Binder replacements against a bacterial TfoX/Sxy family protein

A lysine hydrogen-bonded to a cluster of binder serines was the most distinctive residue of the modelled site on the target, a bacterial TfoX/Sxy family protein (possibly a single domain of it). Nothing here was measured: every structure and every effect on binding was predicted.

Target sequence: MSEDRMPVARLRNLGPKSAMMLAEAGIRTIAELRLLGAAKAYRRVKDKASLNLLWAIAAGLEDRDWRDLDADEKASLLAQIRRLG

Starting binder, a 64-residue minibinder: SLGDFSGISDSDKSSVLALVIAMKVPGKSVAEAESLFRDLVRDYSEDQREEMRRYFNALKKLAQ

Computed backbone of the complex, before any changes:
């Protein structure tokens, strides 16, 4: 099954709660999430989610445990968020 | 000094350090980092929030 039809809840680090938040923002599949990237996806739902969701999406798109992201990787993600305004 | 922050997970430590790194960018990053910190610990217990705040303050002082 390609990512084009895979729900976001199937991505590593994500589950039903994060999938519900992303779906409310129009993001339902892993392919859609990968197209937007973690920074843009998180920005669409940041009023309902914490930075832990940003880590979860970014790491999940690389098939990594979100708890294994280091501070430099997290700071890079924060810089991406800032560039989006 | 950083002391003993054994009550804070490695993931939370790296999240707080990332906020401090981001604060080095000029402009309004200090207020943004504070807002993100408060959101990060929003659902933690009072004791955990206080320990996380002490860690954030310790890292900010070290980075000066």
């Amino acid at each position: 099954m390609s990512e084009d039809r895979m729900p976001v809840a199937r991505l590593r680090n994500l589950g039903p709660k994060s999938a519900m938040m992303l779906a409310e923002a129009g993001i339902r599949t892993i392919a859609e999430l990968r197209l937007l990237g973690a920074a843009k996806a998180y920005r669409r739902v940041k009023d309902k989610a914490s930075l832990n969701l940003l880590w979860a999406i970014a790491a999940g798109l690389e098939d990594r445990d979100w708890r294994d992201l280091d501070a430099d990787e997290k700071a890079s993600l924060l810089a991406q968020i800032r560039r989006l305004g | 000094s950083l002391g003993d922050f054994s009550g804070i997970s490695d993931s939370d430590k790296s999240s707080v350090l990332a906020l401090v790194i981001a604060m080095k960018v000029p402009g309004k990053s200090v207020a943004e980092a504070e807002s993100l910190f408060r959101d990060l610990v929003r659902d933690y217990s009072e004791d955990q929030r206080e320990e996380m705040r002490r860690y954030f303050n310790a890292l900010k002082k070290l980075a000066q």

The lysine was target Lys74, and the serines were Ser11, Ser14 and Ser15 of binder helix 1. Binder helix 2 reached target Ser50, Leu51 and Arg82. Each mutant was made from the template, meaning the best design so far. Replacements always refer to the binder, and their contact partners to the target.

Ser11Asn + Ile21Ala + Glu32Phe + Leu40Val seemed to diminish predicted affinity. Asn11 still bonded to Lys74 and also reached Asn52, but Ala21 gave up most of the packing against Ala71 and Ala75, and Phe32 traded the Arg82 salt bridge for packing. Position 40 stayed marginal. The losses may have outweighed the gains.

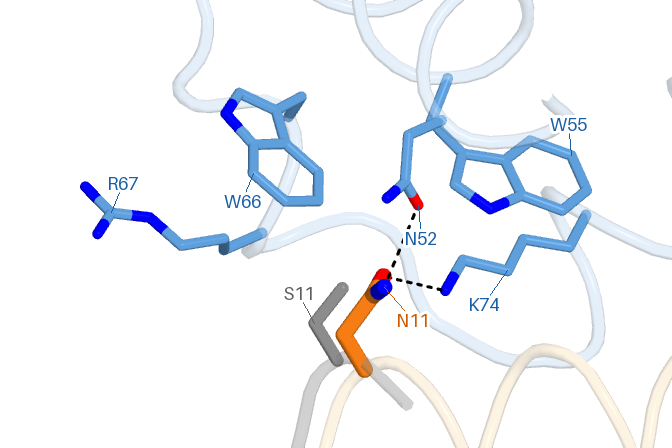
Ser11Asn near target Asn52, Trp66 and Lys74, with the old side chain gray, the new one orange and target residues blue. Dashes in these pictures mark polar contacts in a single prediction; the text counts only contacts that most of the models share.

Ser14Val + Leu17Ile + Ala18Val + Ser29Ile on the target: a large predicted impairment, with no reliable binding position. Ser14 had hydrogen-bonded to Lys74 and the Leu69 backbone, which a valine side chain cannot do. Ala18 had nestled against Ala71, Lys74 and Ala75, where branching may not fit.

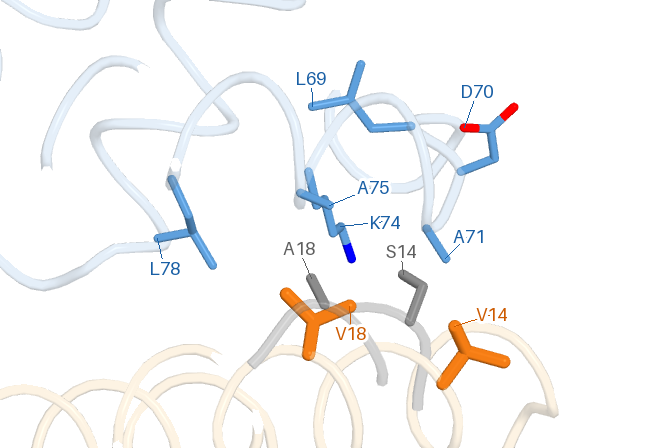
Ala18Val and Ser14Val beside target Leu69, Ala71, Lys74 and Ala75.

As a result of Asp39Asn, considerable predicted affinity was gained. In helix 2, Asp39 had simply rested on Ser50. Asn39 kept that contact and added hydrogen bonds to Tyr42 and the backbone of Ala49 and Leu51. An amide can donate hydrogen bonds as well as accept them, which probably suited this exposed backbone better than a carboxylate. Binder Leu40 and Arg42 also engaged the target, and this mutant became the template.

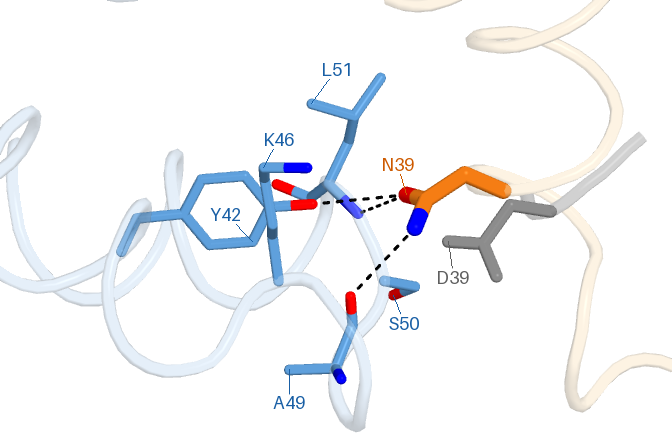
Asp39Asn with target Tyr42, Ala49, Ser50 and Leu51.

Lys28Ile seemed to diminish predicted affinity sharply. The loop lysine had no lasting partner, whereas Ile28 lay against Arg82. Elsewhere, binder Leu19 met Leu78 and binder Ser14 left Asp70. These small shifts did not explain the loss.

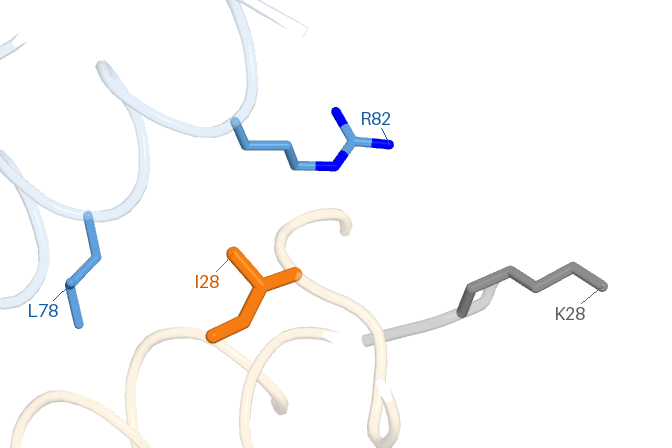
Lys28Ile near target Leu78 and Arg82, with the old binder laid onto the new pose.

Ser14Ala + Val25Arg + Ser35Lys + Asn39Asp on the target: a severe computed impairment. Ala14 and Asp39 lost the hydrogen bonds of their predecessors, and Arg25 only grazed the surface. Lys35 brought a positive charge close to Lys46, so repulsion may have added to the cost.

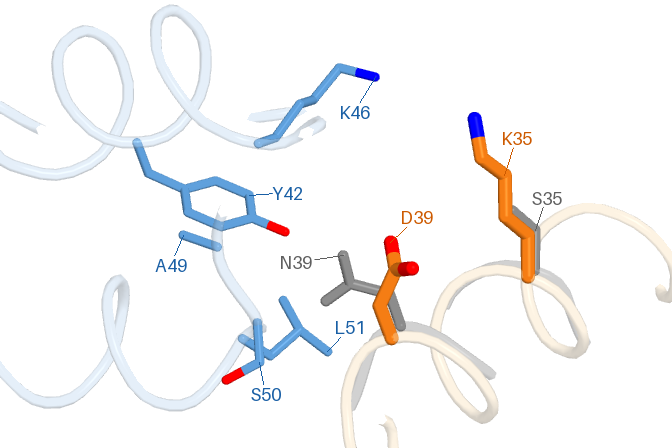
Asn39Asp and Ser35Lys near target Tyr42, Lys46 and Ser50.

With Pro26Tyr, predicted affinity was neither gained nor lost. At the end of helix 1, proline had made no steady contact, while tyrosine covered Ala75, Ser76 and Ala79. The extra packing brought no evident benefit, and the template stayed unchanged.

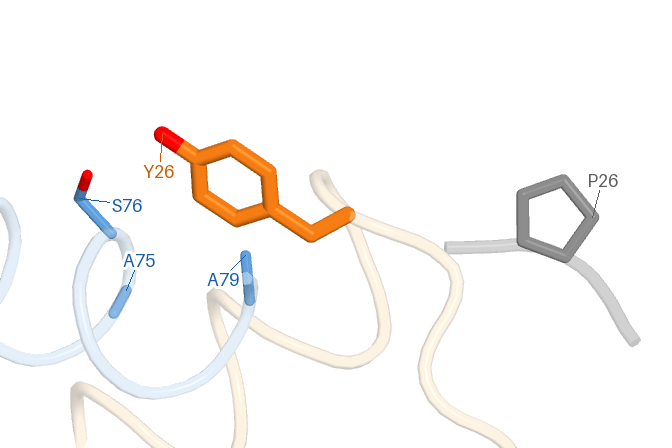
Pro26Tyr with target Ala75, Ser76 and Ala79, the old binder laid onto the new pose.

Ser11Glu + Ser14Glu + Ile21Glu + Ala31Glu seemed to diminish modelled affinity greatly, and no dependable complex emerged. Although Lys74 is positive, long glutamates probably could not reproduce the close serine bonds, and target Asp70 may have repelled them. The nonpolar side chain at 21 was also gone.

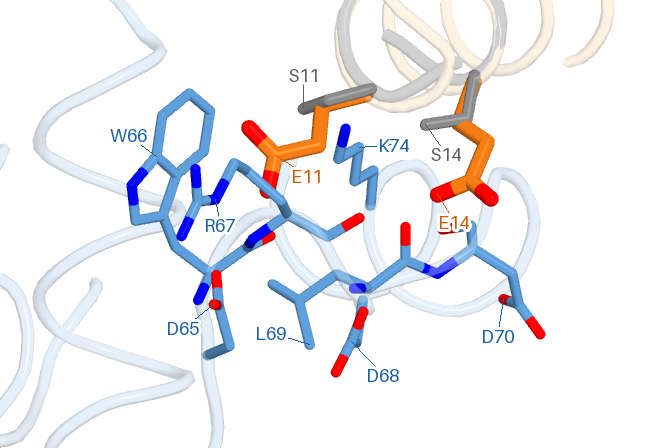
Ser11Glu and Ser14Glu laid onto the earlier pose, near target Arg67, Asp70 and Lys74.

Asn39Trp on the target: a large predicted impairment. Tryptophan still bonded to Tyr42 and the Ala49 backbone, reached the Lys46 backbone and packed more widely. However, the Leu51 backbone bond disappeared, and binder Arg42 came off Lys48. The fit of the small amide apparently mattered more than added surface.

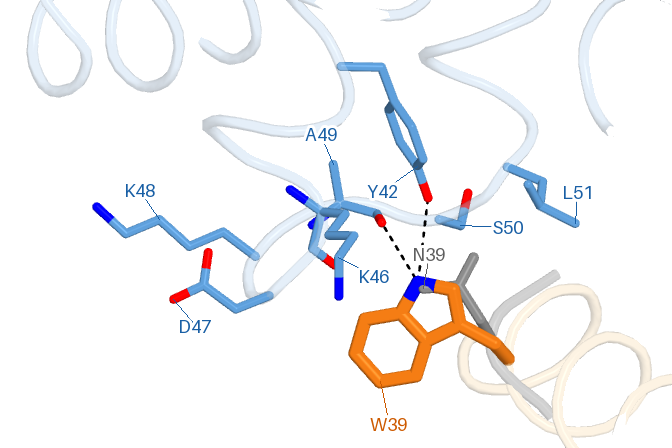
Asn39Trp beside target Tyr42 and the stretch from Lys46 to Leu51.

As a result of Leu36Ile, much predicted affinity was lost. From helix 2, Leu36 had bridged Leu51 and Leu78, and isoleucine scarcely reached either. Both side chains are hydrophobic and equal in size, so the branch position was the likely cause.

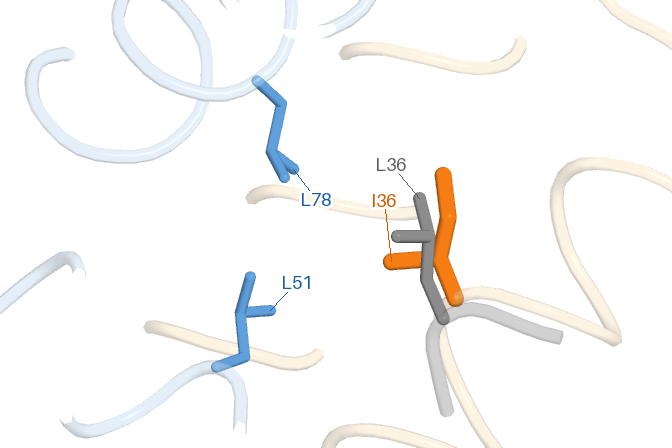
Leu36Ile with target Leu51 and Leu78.

Ser14Trp + Ala18Leu + Ile21Trp + Glu32Trp seemed to diminish computed affinity drastically, leaving the binder's placement uncertain. Positions 14, 18 and 21 had lain close against the target helix around Ala71, where there was probably little room for bulk. Trp32 also could not replace the salt bridge to Arg82.

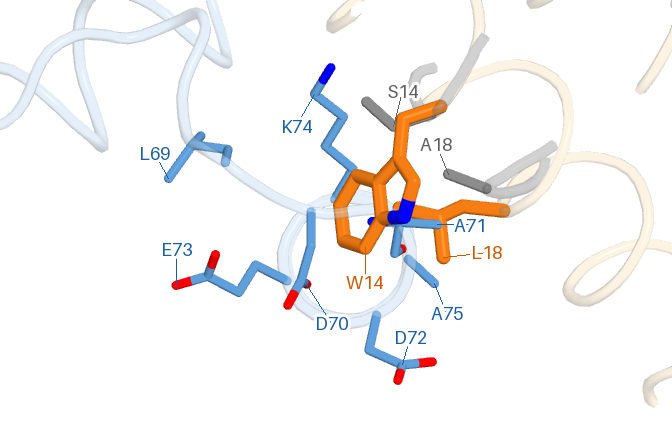
Ser14Trp and Ala18Leu laid onto the earlier pose, near target Ala71, Lys74 and Ala75.

Ser11Asp on the target: a major predicted impairment, without a trustworthy bound structure. Ser11 had leaned on Arg67 and held Lys74 through both side chain and backbone. An acid might look suited to those positive neighbours, but the small neutral hydroxyl may have been easier to accommodate.

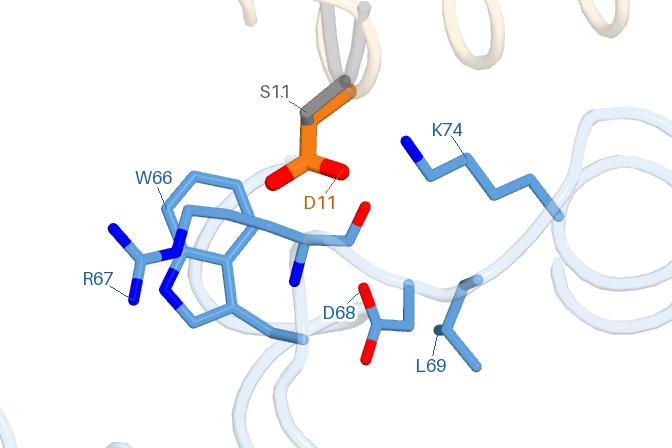
Ser11Asp laid onto the earlier pose, near target Trp66, Arg67 and Lys74.

As a result of Leu36Glu, predicted affinity fell steeply, and the binder could not be placed with confidence. The old arrangement would have put a carboxylate against Leu51 and Leu78, presumably stripping it of water with nothing to offset its charge.

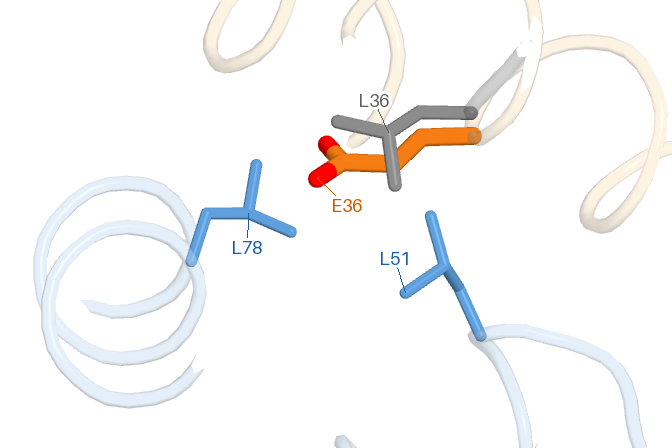
Leu36Glu laid onto the earlier pose, beside target Leu51 and Leu78.

Ser15Gly + Glu32Asp + Leu36Gln + Asn39Glu seemed to diminish predicted affinity severely, again with no credible complex. The replacements removed the hydroxyl bonded to Trp55 and Lys74, shortened the acid facing Arg82, made the leucine bridge polar and exchanged the amide at 39 for an acid. Any of these could have contributed.

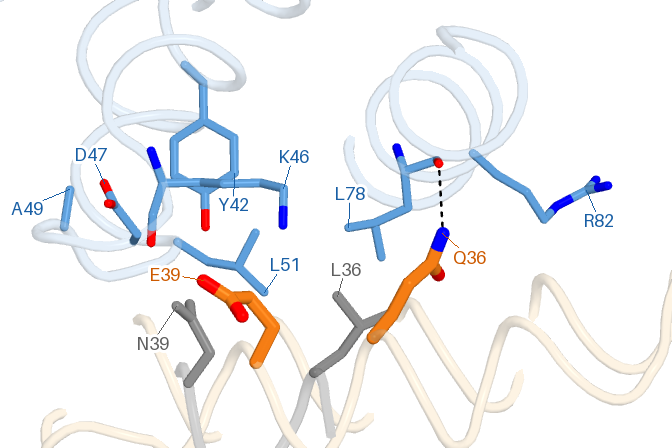
Asn39Glu and Leu36Gln with target Tyr42, Ala49, Leu51 and Leu78.

Ser11Asp + Val25Arg + Asn39Asp + Arg49Lys on the target: a predicted impairment. Asp11 kept the backbone bond to Lys74 but lost the side-chain one. Asp39 gained a salt bridge to Lys46 while losing Tyr42 and Ala49. Arg25 approached the like-charged Arg83, and binder Lys49 stayed out of contact. Why this mutant suffered less than Ser11Asp alone was unclear.

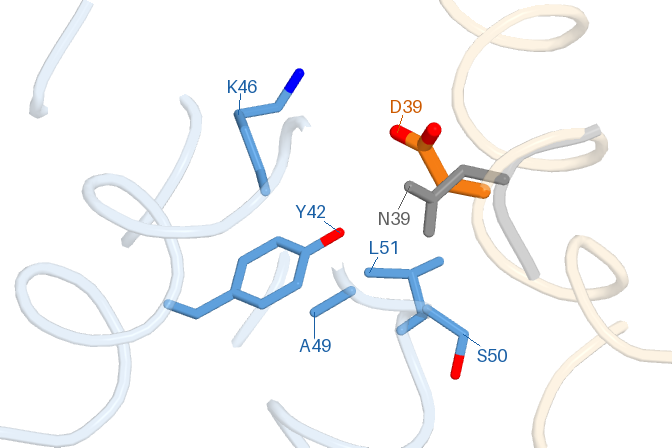
Asn39Asp near target Tyr42, Lys46, Ala49 and Leu51.

As a result of Leu17Glu + Pro26Tyr + Lys28Ile + Ser35Gln, predicted affinity was gained. Previously without steady partners, positions 26 and 28 now packed against the target, Tyr26 on Ala75, Ser76 and Ala79, and Ile28 on Leu78 and Arg82. Glu17 largely withdrew from Ala71, and Gln35 stayed free. Alone, Pro26Tyr had been neutral and Lys28Ile very costly, so the benefit probably depended on the combination. All four replacements joined Asn39 in the template.

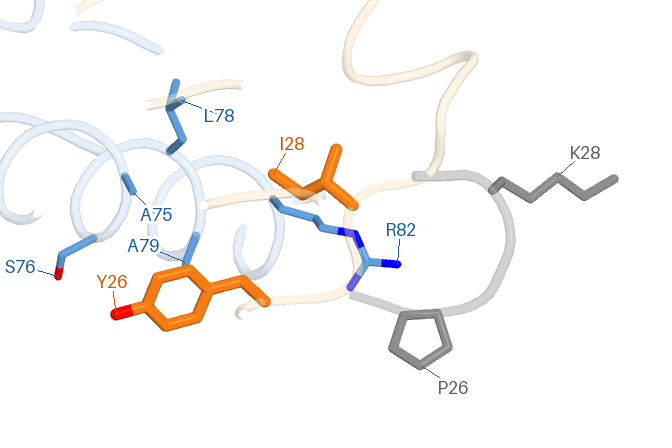
Pro26Tyr and Lys28Ile near target Ala75, Leu78, Ala79 and Arg82, with the old binder laid onto the new pose.

Ile21Tyr + Glu32Gln + Leu36Ser + Arg42Lys seemed to diminish modelled affinity greatly. Tyr21 and Ser36 only brushed surfaces that had been well packed, and Gln32 reduced the Arg82 salt bridge to a neutral hydrogen bond and packing. In the loop, Lys42 met Ala49 in place of Asp47, Lys48 and Ser50. The damage could not be assigned to one replacement.

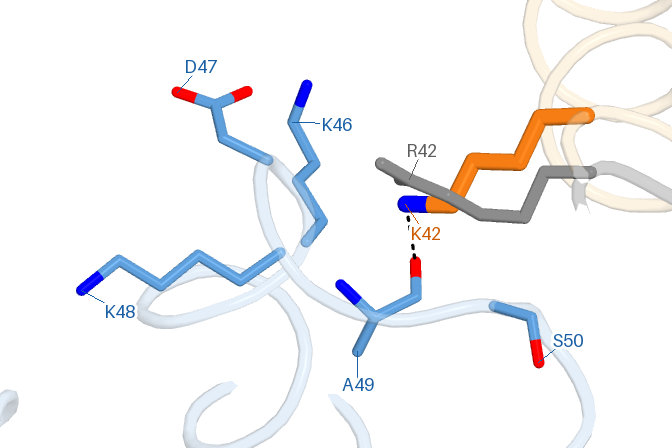
Arg42Lys beside target Asp47, Lys48, Ala49 and Ser50.

Asp12Ala + Ser14Glu + Ala18Glu + Ile28Phe on the target: a large predicted impairment, with no settled binding mode. Asp12 had lacked a steady partner, and Ile28 had rested on Leu78 and Arg82. Crowding and buried charge at 14 and 18, which faced Ala71 and Lys74, were plausible causes.

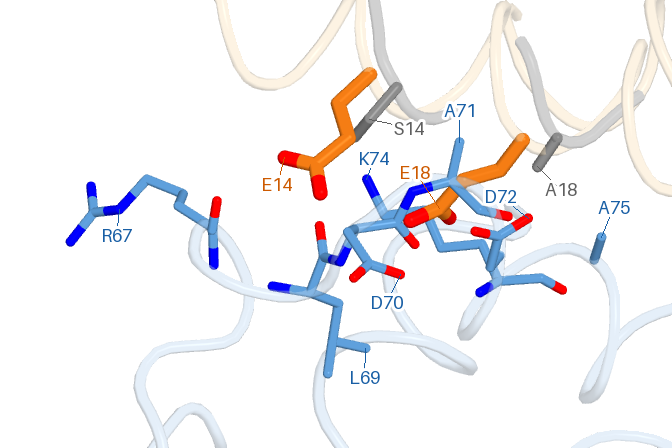
Ala18Glu and Ser14Glu laid onto the earlier pose, near target Asp70, Ala71, Lys74 and Ala75.

The best design overall carried Leu17Glu + Pro26Tyr + Lys28Ile + Ser35Gln + Asp39Asn. It was predicted to bind far better than the start, with a confidently modelled interface.

Final sequence: SLGDFSGISDSDKSSVEALVIAMKVYGISVAEAEQLFRNLVRDYSEDQREEMRRYFNALKKLAQ

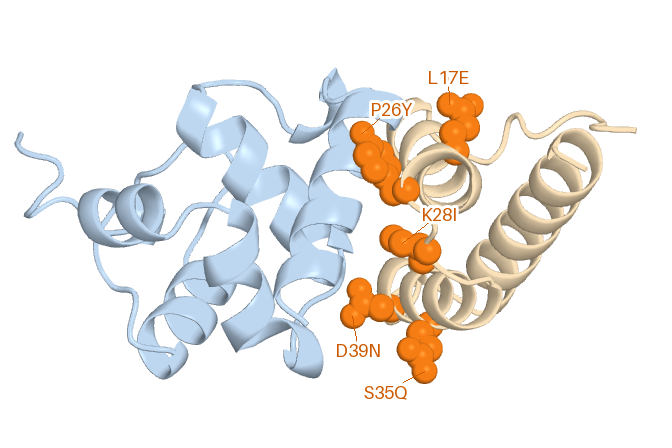
The final complex, with the target pale blue, the binder pale orange and side chains that differ from the start as orange spheres.

For this target, the predictions favored a compact neutral amide at binder position 39, bonding to target Tyr42 and the backbone around Ala49, and leucine at 36, bridging target Leu51 and Leu78. They also favored serine at 11, facing target Lys74. Single replacements supported these choices. Evidence from combined replacements suggested keeping binder Ser14, Ser15 and Ala18 small, Ile21 nonpolar, Glu32 paired with target Arg82, and Arg42 against target Asp47 and Lys48. Packing by binder Tyr26 and Ile28 was favored only as part of a set with Glu17 and Gln35. The predictions disfavored bulk or acids on the contact face of helix 1 around target Lys74, a reshaped or polar side chain at 36, and an acid or large ring at 39.